# A minibinder at the surface of pyridoxamine 5'-phosphate oxidase

The starting design is a 72-residue minibinder that lays two helices and the edge of a β-sheet against pyridoxamine 5'-phosphate oxidase from Flavobacteriaceae. All structures here are modelled, so every effect on binding is a prediction rather than a measurement.

Target sequence: MMYRSDDHNPIEHFQKWFFEVDKSYPEDETNAMILSTKGLDGFPKSRVVLLKKFTWEGFLFFTNYNSEKGKAIANDSKVSLLFNWVNSKRQILILGRAEKLSENISEGYFESRPEGSKLSAWVSNQSEVIVSRNVLEERLKKYRIQFRNKEITKPDYWGGYIVKPHYLEFMKQDLIADVTSIVNYKITLDHSWEKEEWFRKDVEFSGYKK

Starting design: MKELLEKLKKVLREEMKEKNLDYKEYEFSDRDEIHNFMKEVSKNGDKYIVDFAILNYKGKYYYVVAVRKREK

In silico complex, binder last:
Amino acid sequence: MMYRSDDHNPIEHFQKWFFEVDKSYPEDETNAMILSTKGLDGFPKSRVVLLKKFTWEGFLFFTNYNSEKGKAIANDSKVSLLFNWVNSKRQILILGRAEKLSENISEGYFESRPEGSKLSAWVSNQSEVIVSRNVLEERLKKYRIQFRNKEITKPDYWGGYIVKPHYLEFMKQDLIADVTSIVNYKITLDHSWEKEEWFRKDVEFSGYKK
Amino acid sequence: MKELLEKLKKVLREEMKEKNLDYKEYEFSDRDEIHNFMKEVSKNGDKYIVDFAILNYKGKYYYVVAVRKREK
């Protein structure tokens, strides 16, 4: 088992914050996260992806394996995830490695998606830039005809990753106390978690006078 | 929508079967209900582990929750 100490498991911390924010701050898109990868050109790249599941082992999202992010992960599995919940004044930074899900699991998740989402997976592939609404509309029409009266099957290039964390950082601003709290978790060699708490005095910026 | 939730539950069953894990599953679409559920589960956090899968359907979120016993 990768995680031995459930009393210090950062996924429990994530679960608590996720549902507190989801309930109390509906303006935050609670499952939206920024995925950062080591780009194929050597520069870090970031984009928003949607968390579709979190487990005791990690964080799952789905993508096109032929996209820049998919190719980047295939070249270097080290990634970061950032949850930036502006309205709740909370951030979660996660460092970890992305591993492909099994095809059975990816197929199962694809099957659970609404029809429009399934078609979008077919329309957006080809590693092509879709340069006009007309091209998009024609591709949608094509695939609606192709899949008429049949199940829309998963494209081979569509699938999931699990990000297995080795470091997590929970940051929360307390505007009354004018303090930012930081709780971090680092995985140890024996696969347990070390937890540390830090506090930082917030300073009001006077703009760009400096 | 009910059909999509049953498909999501199916994938969760497959995942638990691959890991040889027993679990109980629950569904939530009410934010107060899932928040209260997590508060109750946290009172027994030394006994249980919870996994969450998220389905977005027509702008509404549904959660399928797998609860299983924590290993000693």

The binder's strand 2 runs beside a target strand, with backbone hydrogen bonds from binder F52 to target F54 and from binder I54 to target K52. On one side, helix 1 lies along the target's helix and loop from I105 to P114. On the other, helix 2 and strand 3 meet the target helix bearing F18, F19 and D22.

Each variant makes one edit to the reference, the best design so far, and is compared with it. The starting design is the first reference.

## Helix 1 and the target surface around Y109

Binder E15, in helix 1, forms a salt bridge with target K53 and rests against target I105 and Y109. E15Y replaces it with a large, neutral aromatic residue. The variant is predicted to bind worse and is set aside. Its placement on the target is uncertain, so its contacts are unknown, though losing the charge that pairs with K53 is a plausible cause.

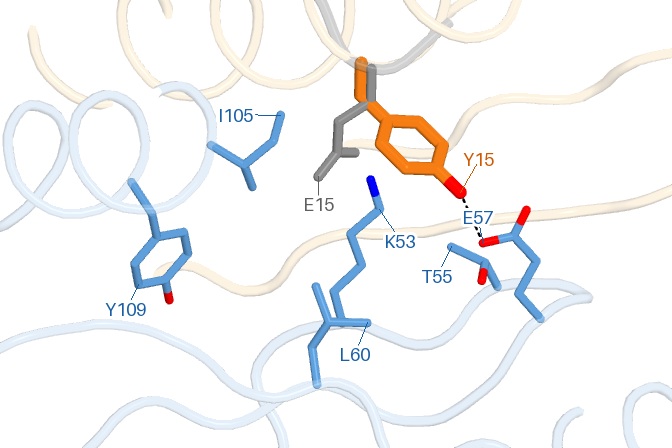
E15Y near target K53, I105 and Y109, with the old side chain in gray, the new one in orange and target residues in blue. These views use one predicted model apiece and draw its polar contacts as dashes; a bond that most other predictions lack is treated as absent in the text.

Near the start of the same helix, binder L4 touches R113 and P114 in a target loop. L4I keeps the size and hydrophobicity but moves the side chain's branch next to the backbone. This edit is predicted to be very harmful, and leucine stays. No reliable model of the complex emerges. Isoleucine may fit the loop poorly or suit the helix less well.

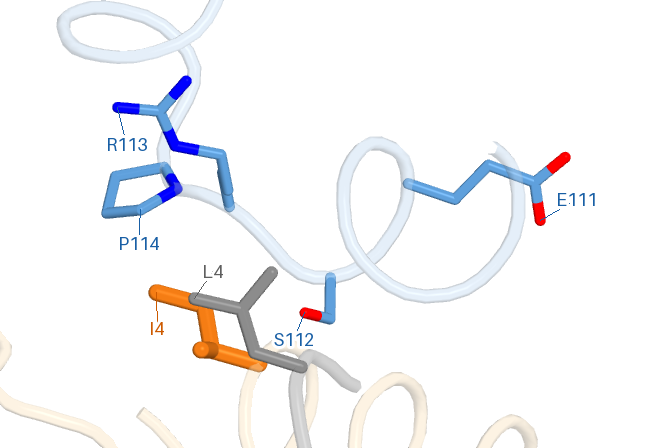
L4I beside target S112, R113 and P114.

V11W puts the largest side chain where binder V11, in helix 1, meets target I105, G108 and Y109. The variant is predicted to bind worse, so valine remains. Tryptophan keeps those neighbors, reaches target K53, L60 and F62, and hydrogen-bonds to the backbone of I105. Meanwhile, binder E15 loses touch with target I105, and binder R70 loses its salt bridge to target D6. The ring may gain its contacts at the expense of the surrounding fit.

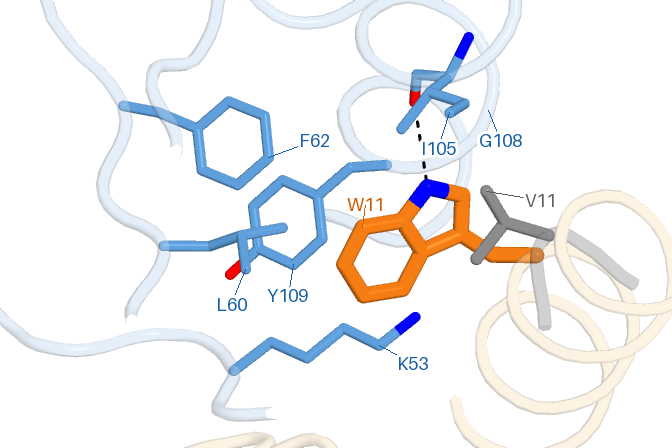
V11W among target K53, L60, F62, I105, G108 and Y109.

## Around the target helix from E12 to K23

Binder D46 sits in the loop before strand 2 and has no steady contact with the target. D46G removes its side chain. The edit is predicted to be helpful and becomes part of the reference. Glycine only grazes target E12, and binder I54 loses contact with target F18, so the contacts do not explain the gain. Glycine may let the loop turn more easily, or removing a negative charge near E12 may ease repulsion.

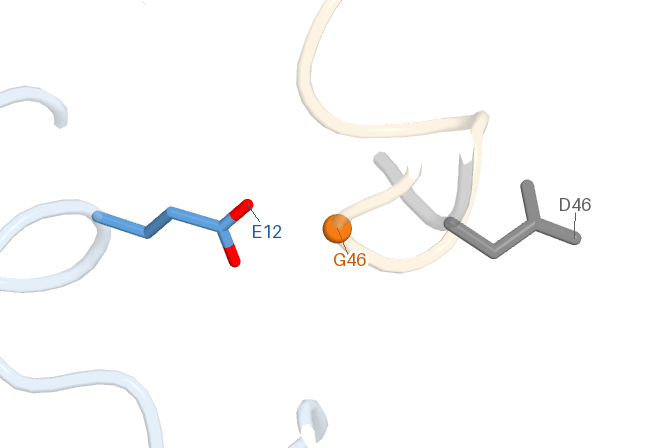
D46G near target E12.

On strand 3, binder Y63 lies against target F18 and F19 and hydrogen-bonds to target D22. Y63F deletes just the hydroxyl. The change is predicted to be harmless, but with no clear gain the reference keeps tyrosine. Phenylalanine retains the aromatic contacts without the hydrogen bond, which suggests that the ring does most of the work.

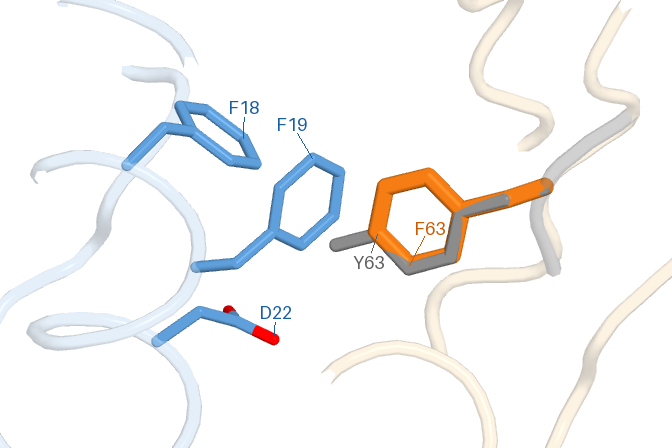
Y63F with target F18, F19 and D22.

Y63K instead replaces that ring, beside target F18, F19 and D22, with a flexible, positively charged chain. This variant is predicted to bind far worse and is dropped. It cannot be placed on the target with confidence. Lysine could in principle pair with D22, but the two edits at this position imply that covering the target's phenylalanines matters more.

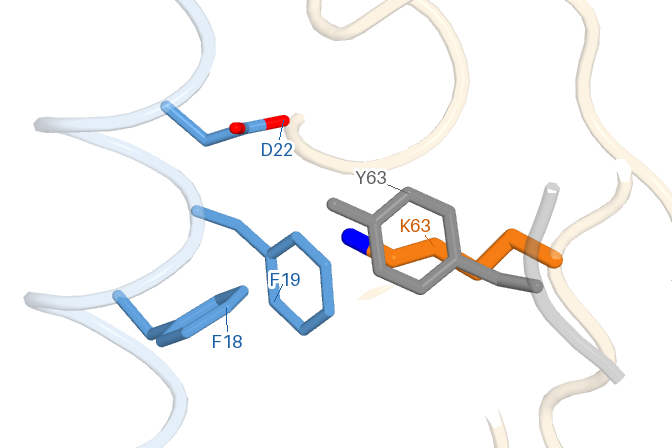
Y63K laid onto the earlier design's pose, with target F18, F19 and D22.

In helix 2, binder H35 touches target E20 and K23, and H35A trims it to a methyl group. Predicted binding is about the same, and the reference is unchanged. Alanine still reaches K23, so the histidine ring and its contact with E20 seem to add little.

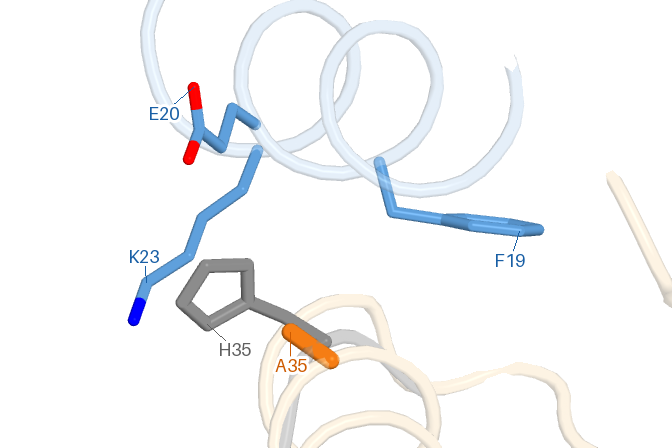
H35A facing target F19, E20 and K23.

## The surfaces near target K53 and D22

Back in helix 1, binder E15 pairs with target K53, touches target I105 and Y109, and in the current reference also hydrogen-bonds to Y109. E15M substitutes an uncharged chain of similar length. It is predicted to be strongly harmful and is not kept. The bound arrangement is too uncertain to read, but as with tyrosine, the missing carboxylate is a likely cause.

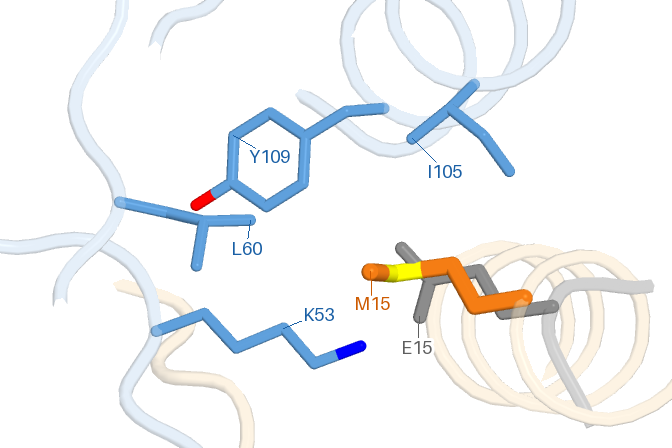
E15M near target K53, L60, I105 and Y109.

Binder Y61, on strand 3, leans against target N31 and hydrogen-bonds to it. With Y61K, the design is predicted to bind better, and the reference now carries both D46G and Y61K. Lysine trades the N31 contacts for a salt bridge with target D22, so a positive charge probably suits this acidic spot. The same substitution fares very differently at binder position 63, where the tyrosine covers aromatic side chains.

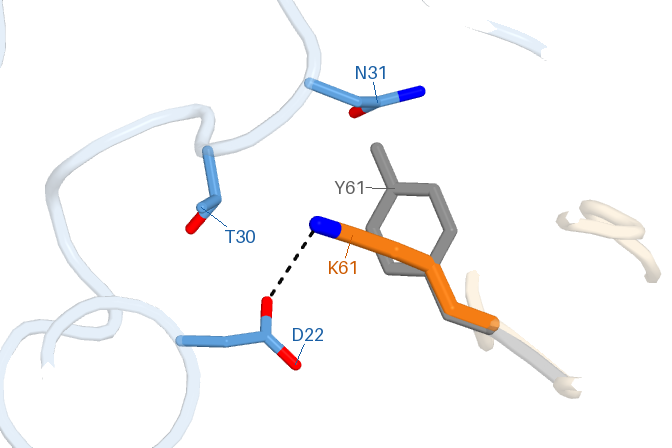
Y61K with target D22, T30 and N31.

I34A shortens binder I34, a helix 2 residue resting on target F19. The variant is predicted to bind much worse, and isoleucine stays. There is no trustworthy model of its contacts. Alanine probably leaves a gap beside F19, and it may also loosen the binder's own hydrophobic packing.

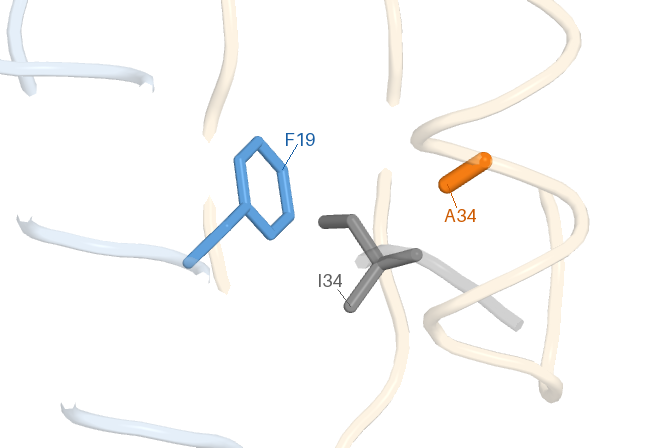
I34A beside target F19.

E15M now returns on the reference containing Y61K, where binder E15 still has its salt bridge to target K53, its hydrogen bond to target Y109 and its contact with target I105. The edit is predicted to be harmful here too, and glutamate remains. This time the contacts can be read: methionine touches K53 and I105, but the salt bridge and the link to Y109 are gone. Elsewhere, binder K61 gains a hydrogen bond to target N31, and binder Y63 loses contact with target F18. Nonpolar contact apparently cannot replace the carboxylate's interactions.

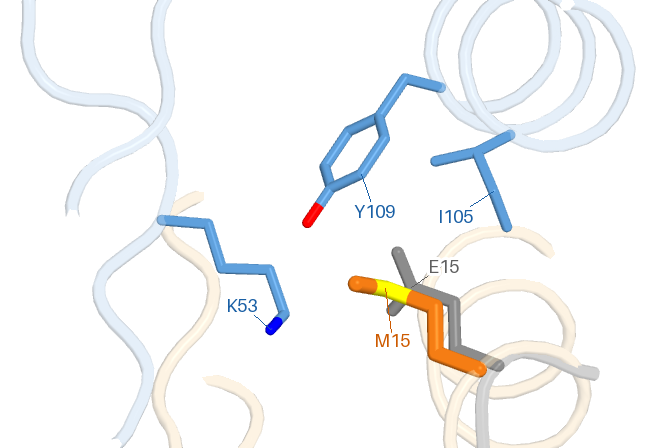
E15M with target K53, I105 and Y109.

One helical turn away, binder L12 also touches target K53. L12P puts a proline there, and predicted binding is far worse, so the edit is discarded. Proline only brushes K53, binder L4 loses target R113, and binder E15 loses both its hydrogen bond and its packing with target Y109. Proline lacks the backbone NH that a helix needs, and losses spread along helix 1 suggest that it distorts or shifts.

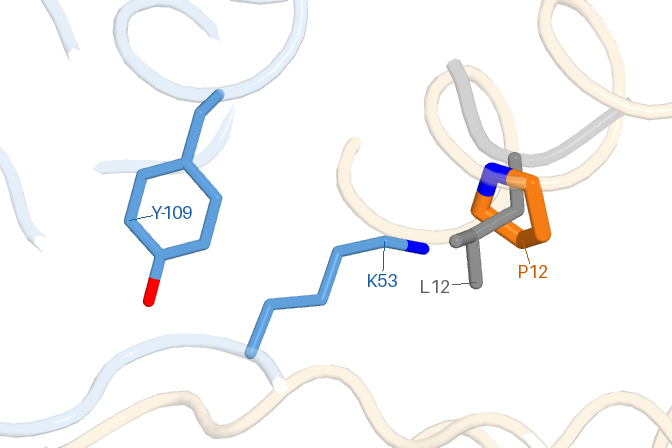
L12P near target K53 and Y109.

## Strand 2 and the rim of the interface

Binder Y48, early in strand 2, makes only a glancing contact with target E12. The Y48P variant is predicted to bind worse and is left behind. Proline has no steady target contact, but its neighbors rearrange. The backbone hydrogen bond of binder V50 moves from target Q15 to T55, and binder D51 gains a salt bridge with target K53. Binder H35 and M38 lose target F19 and Q15, respectively. Proline may bend the strand and alter how helix 2 sits.

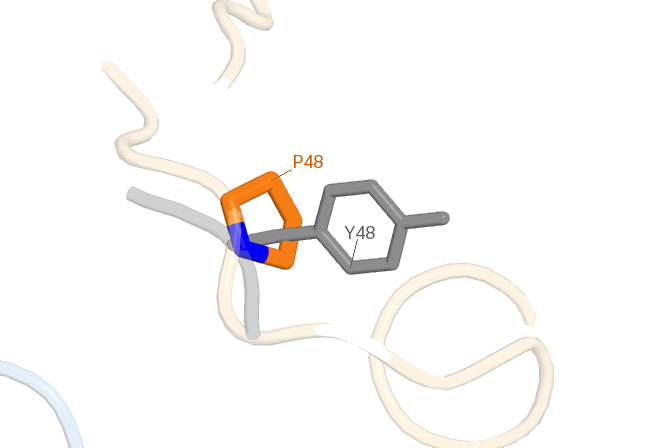
Y48P, with no target residue close enough to be drawn.

In the middle of the strand, binder F52 contacts target Q15, F18, F19 and F54, and its backbone hydrogen-bonds to that of F54. F52V makes the side chain much smaller. This edit is predicted to be helpful, and it joins D46G and Y61K in the reference. Valine keeps the backbone bond and the contacts with F19 and F54. Binder I54 now reaches target F18 and L51, and binder N56 gains a hydrogen bond to target N31, while binder V50 and D51 lose theirs to target Q15 and W56. Valine favors β-strands, and its smaller size may let the far end of this one settle closer.

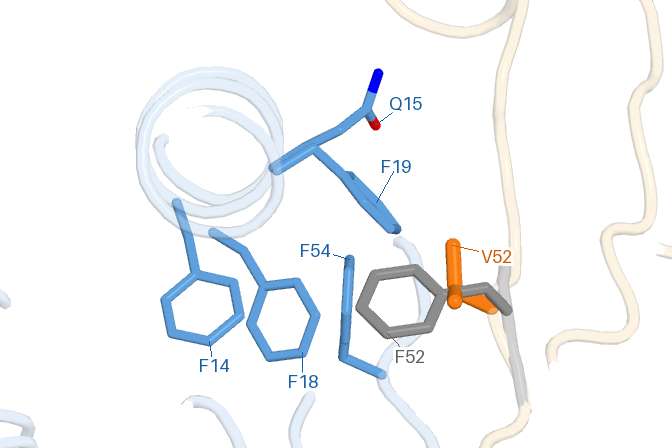
F52V among target F14, Q15, F18, F19 and F54.

Binder I49, also on strand 2, lies against target W56. I49S, which makes it small and polar, is predicted to be harmless but is not carried forward. Serine still touches W56, binder S42 gains a hydrogen bond to target Q15, and binder D51 gains a salt bridge with target K53. Either bulk matters little here or the new polar contacts offset its loss.

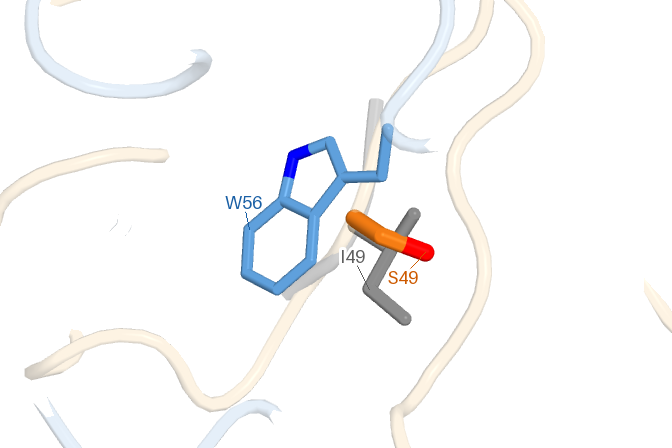
I49S beside target W56.

Farther along the strand, binder N56 hydrogen-bonds to target N31 and K52. N56G removes its side chain. The variant is predicted to bind about as well as the reference, which keeps asparagine. Glycine loses those bonds and only skims target P114. Such bonds may bring little net benefit, because water can satisfy the same groups.

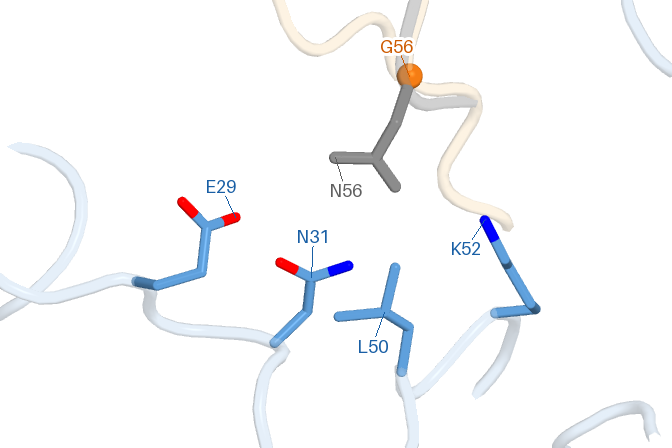
N56G near target E29, N31, L50 and K52.

On helix 1, binder K7 touches target E111 and S112 and sits near the like charge of target K118. K7R keeps the positive charge on a broader group. Its predicted effect is neutral, and lysine stays. Arginine retains those contacts and adds a hydrogen bond to the backbone of E111 and a salt bridge with target E151. It remains close to K118, and the new bonds may only repay the cost of shedding water and ordering a long side chain.

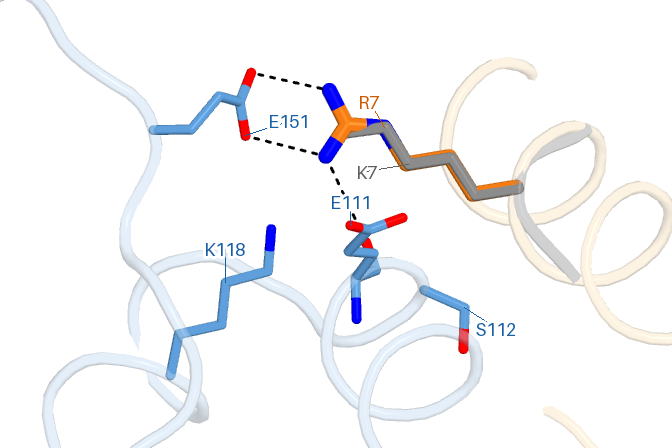
K7R with target E111, S112, K118 and E151.

## The interface as a whole

The best design of the series carries D46G, Y61K and F52V. It is predicted to bind far better than the starting design, and its interface is modelled with confidence.

Final design: MKELLEKLKKVLREEMKEKNLDYKEYEFSDRDEIHNFMKEVSKNGGKYIVDVAILNYKGKKYYVVAVRKREK

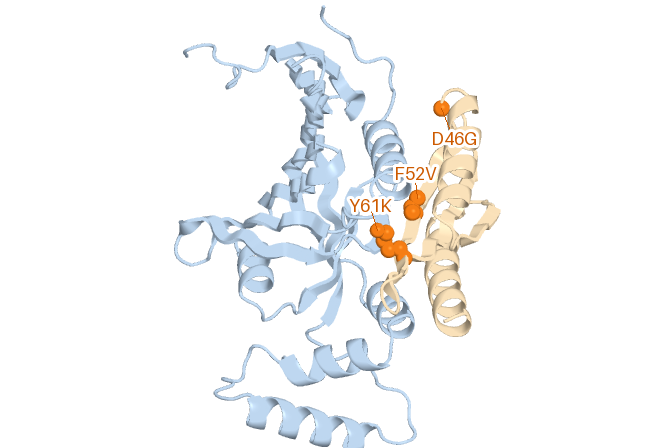
The whole final complex, with the target in pale blue, the binder in pale orange and the side chains that differ from the start as orange spheres.

The predictions favor a binder that pairs a strand with the backbone of target K52 and F54 and surrounds target F18 and F19 with nonpolar side chains. On the binder, that means a compact valine at 52, isoleucines at 34 and 54, and an aromatic ring at 63, with or without its hydroxyl. Beside this patch they favor lysine at binder position 61, which pairs with target D22 and E29 in the final model, and they prefer glycine to aspartate in the loop at 46.

Along binder helix 1, the favored residues are leucine at 4, a modest valine at 11 and a glutamate at 15 to meet target K53. Binder positions 7, 35, 49 and 56 tolerate the edits tried. The predictions argue against proline at binder position 12 or 48, isoleucine at 4, tryptophan at 11, an uncharged residue at 15, alanine at 34 and lysine at 63. Overall, they favor side chains that fit the local shape and charge, even when a larger one would touch more of the target.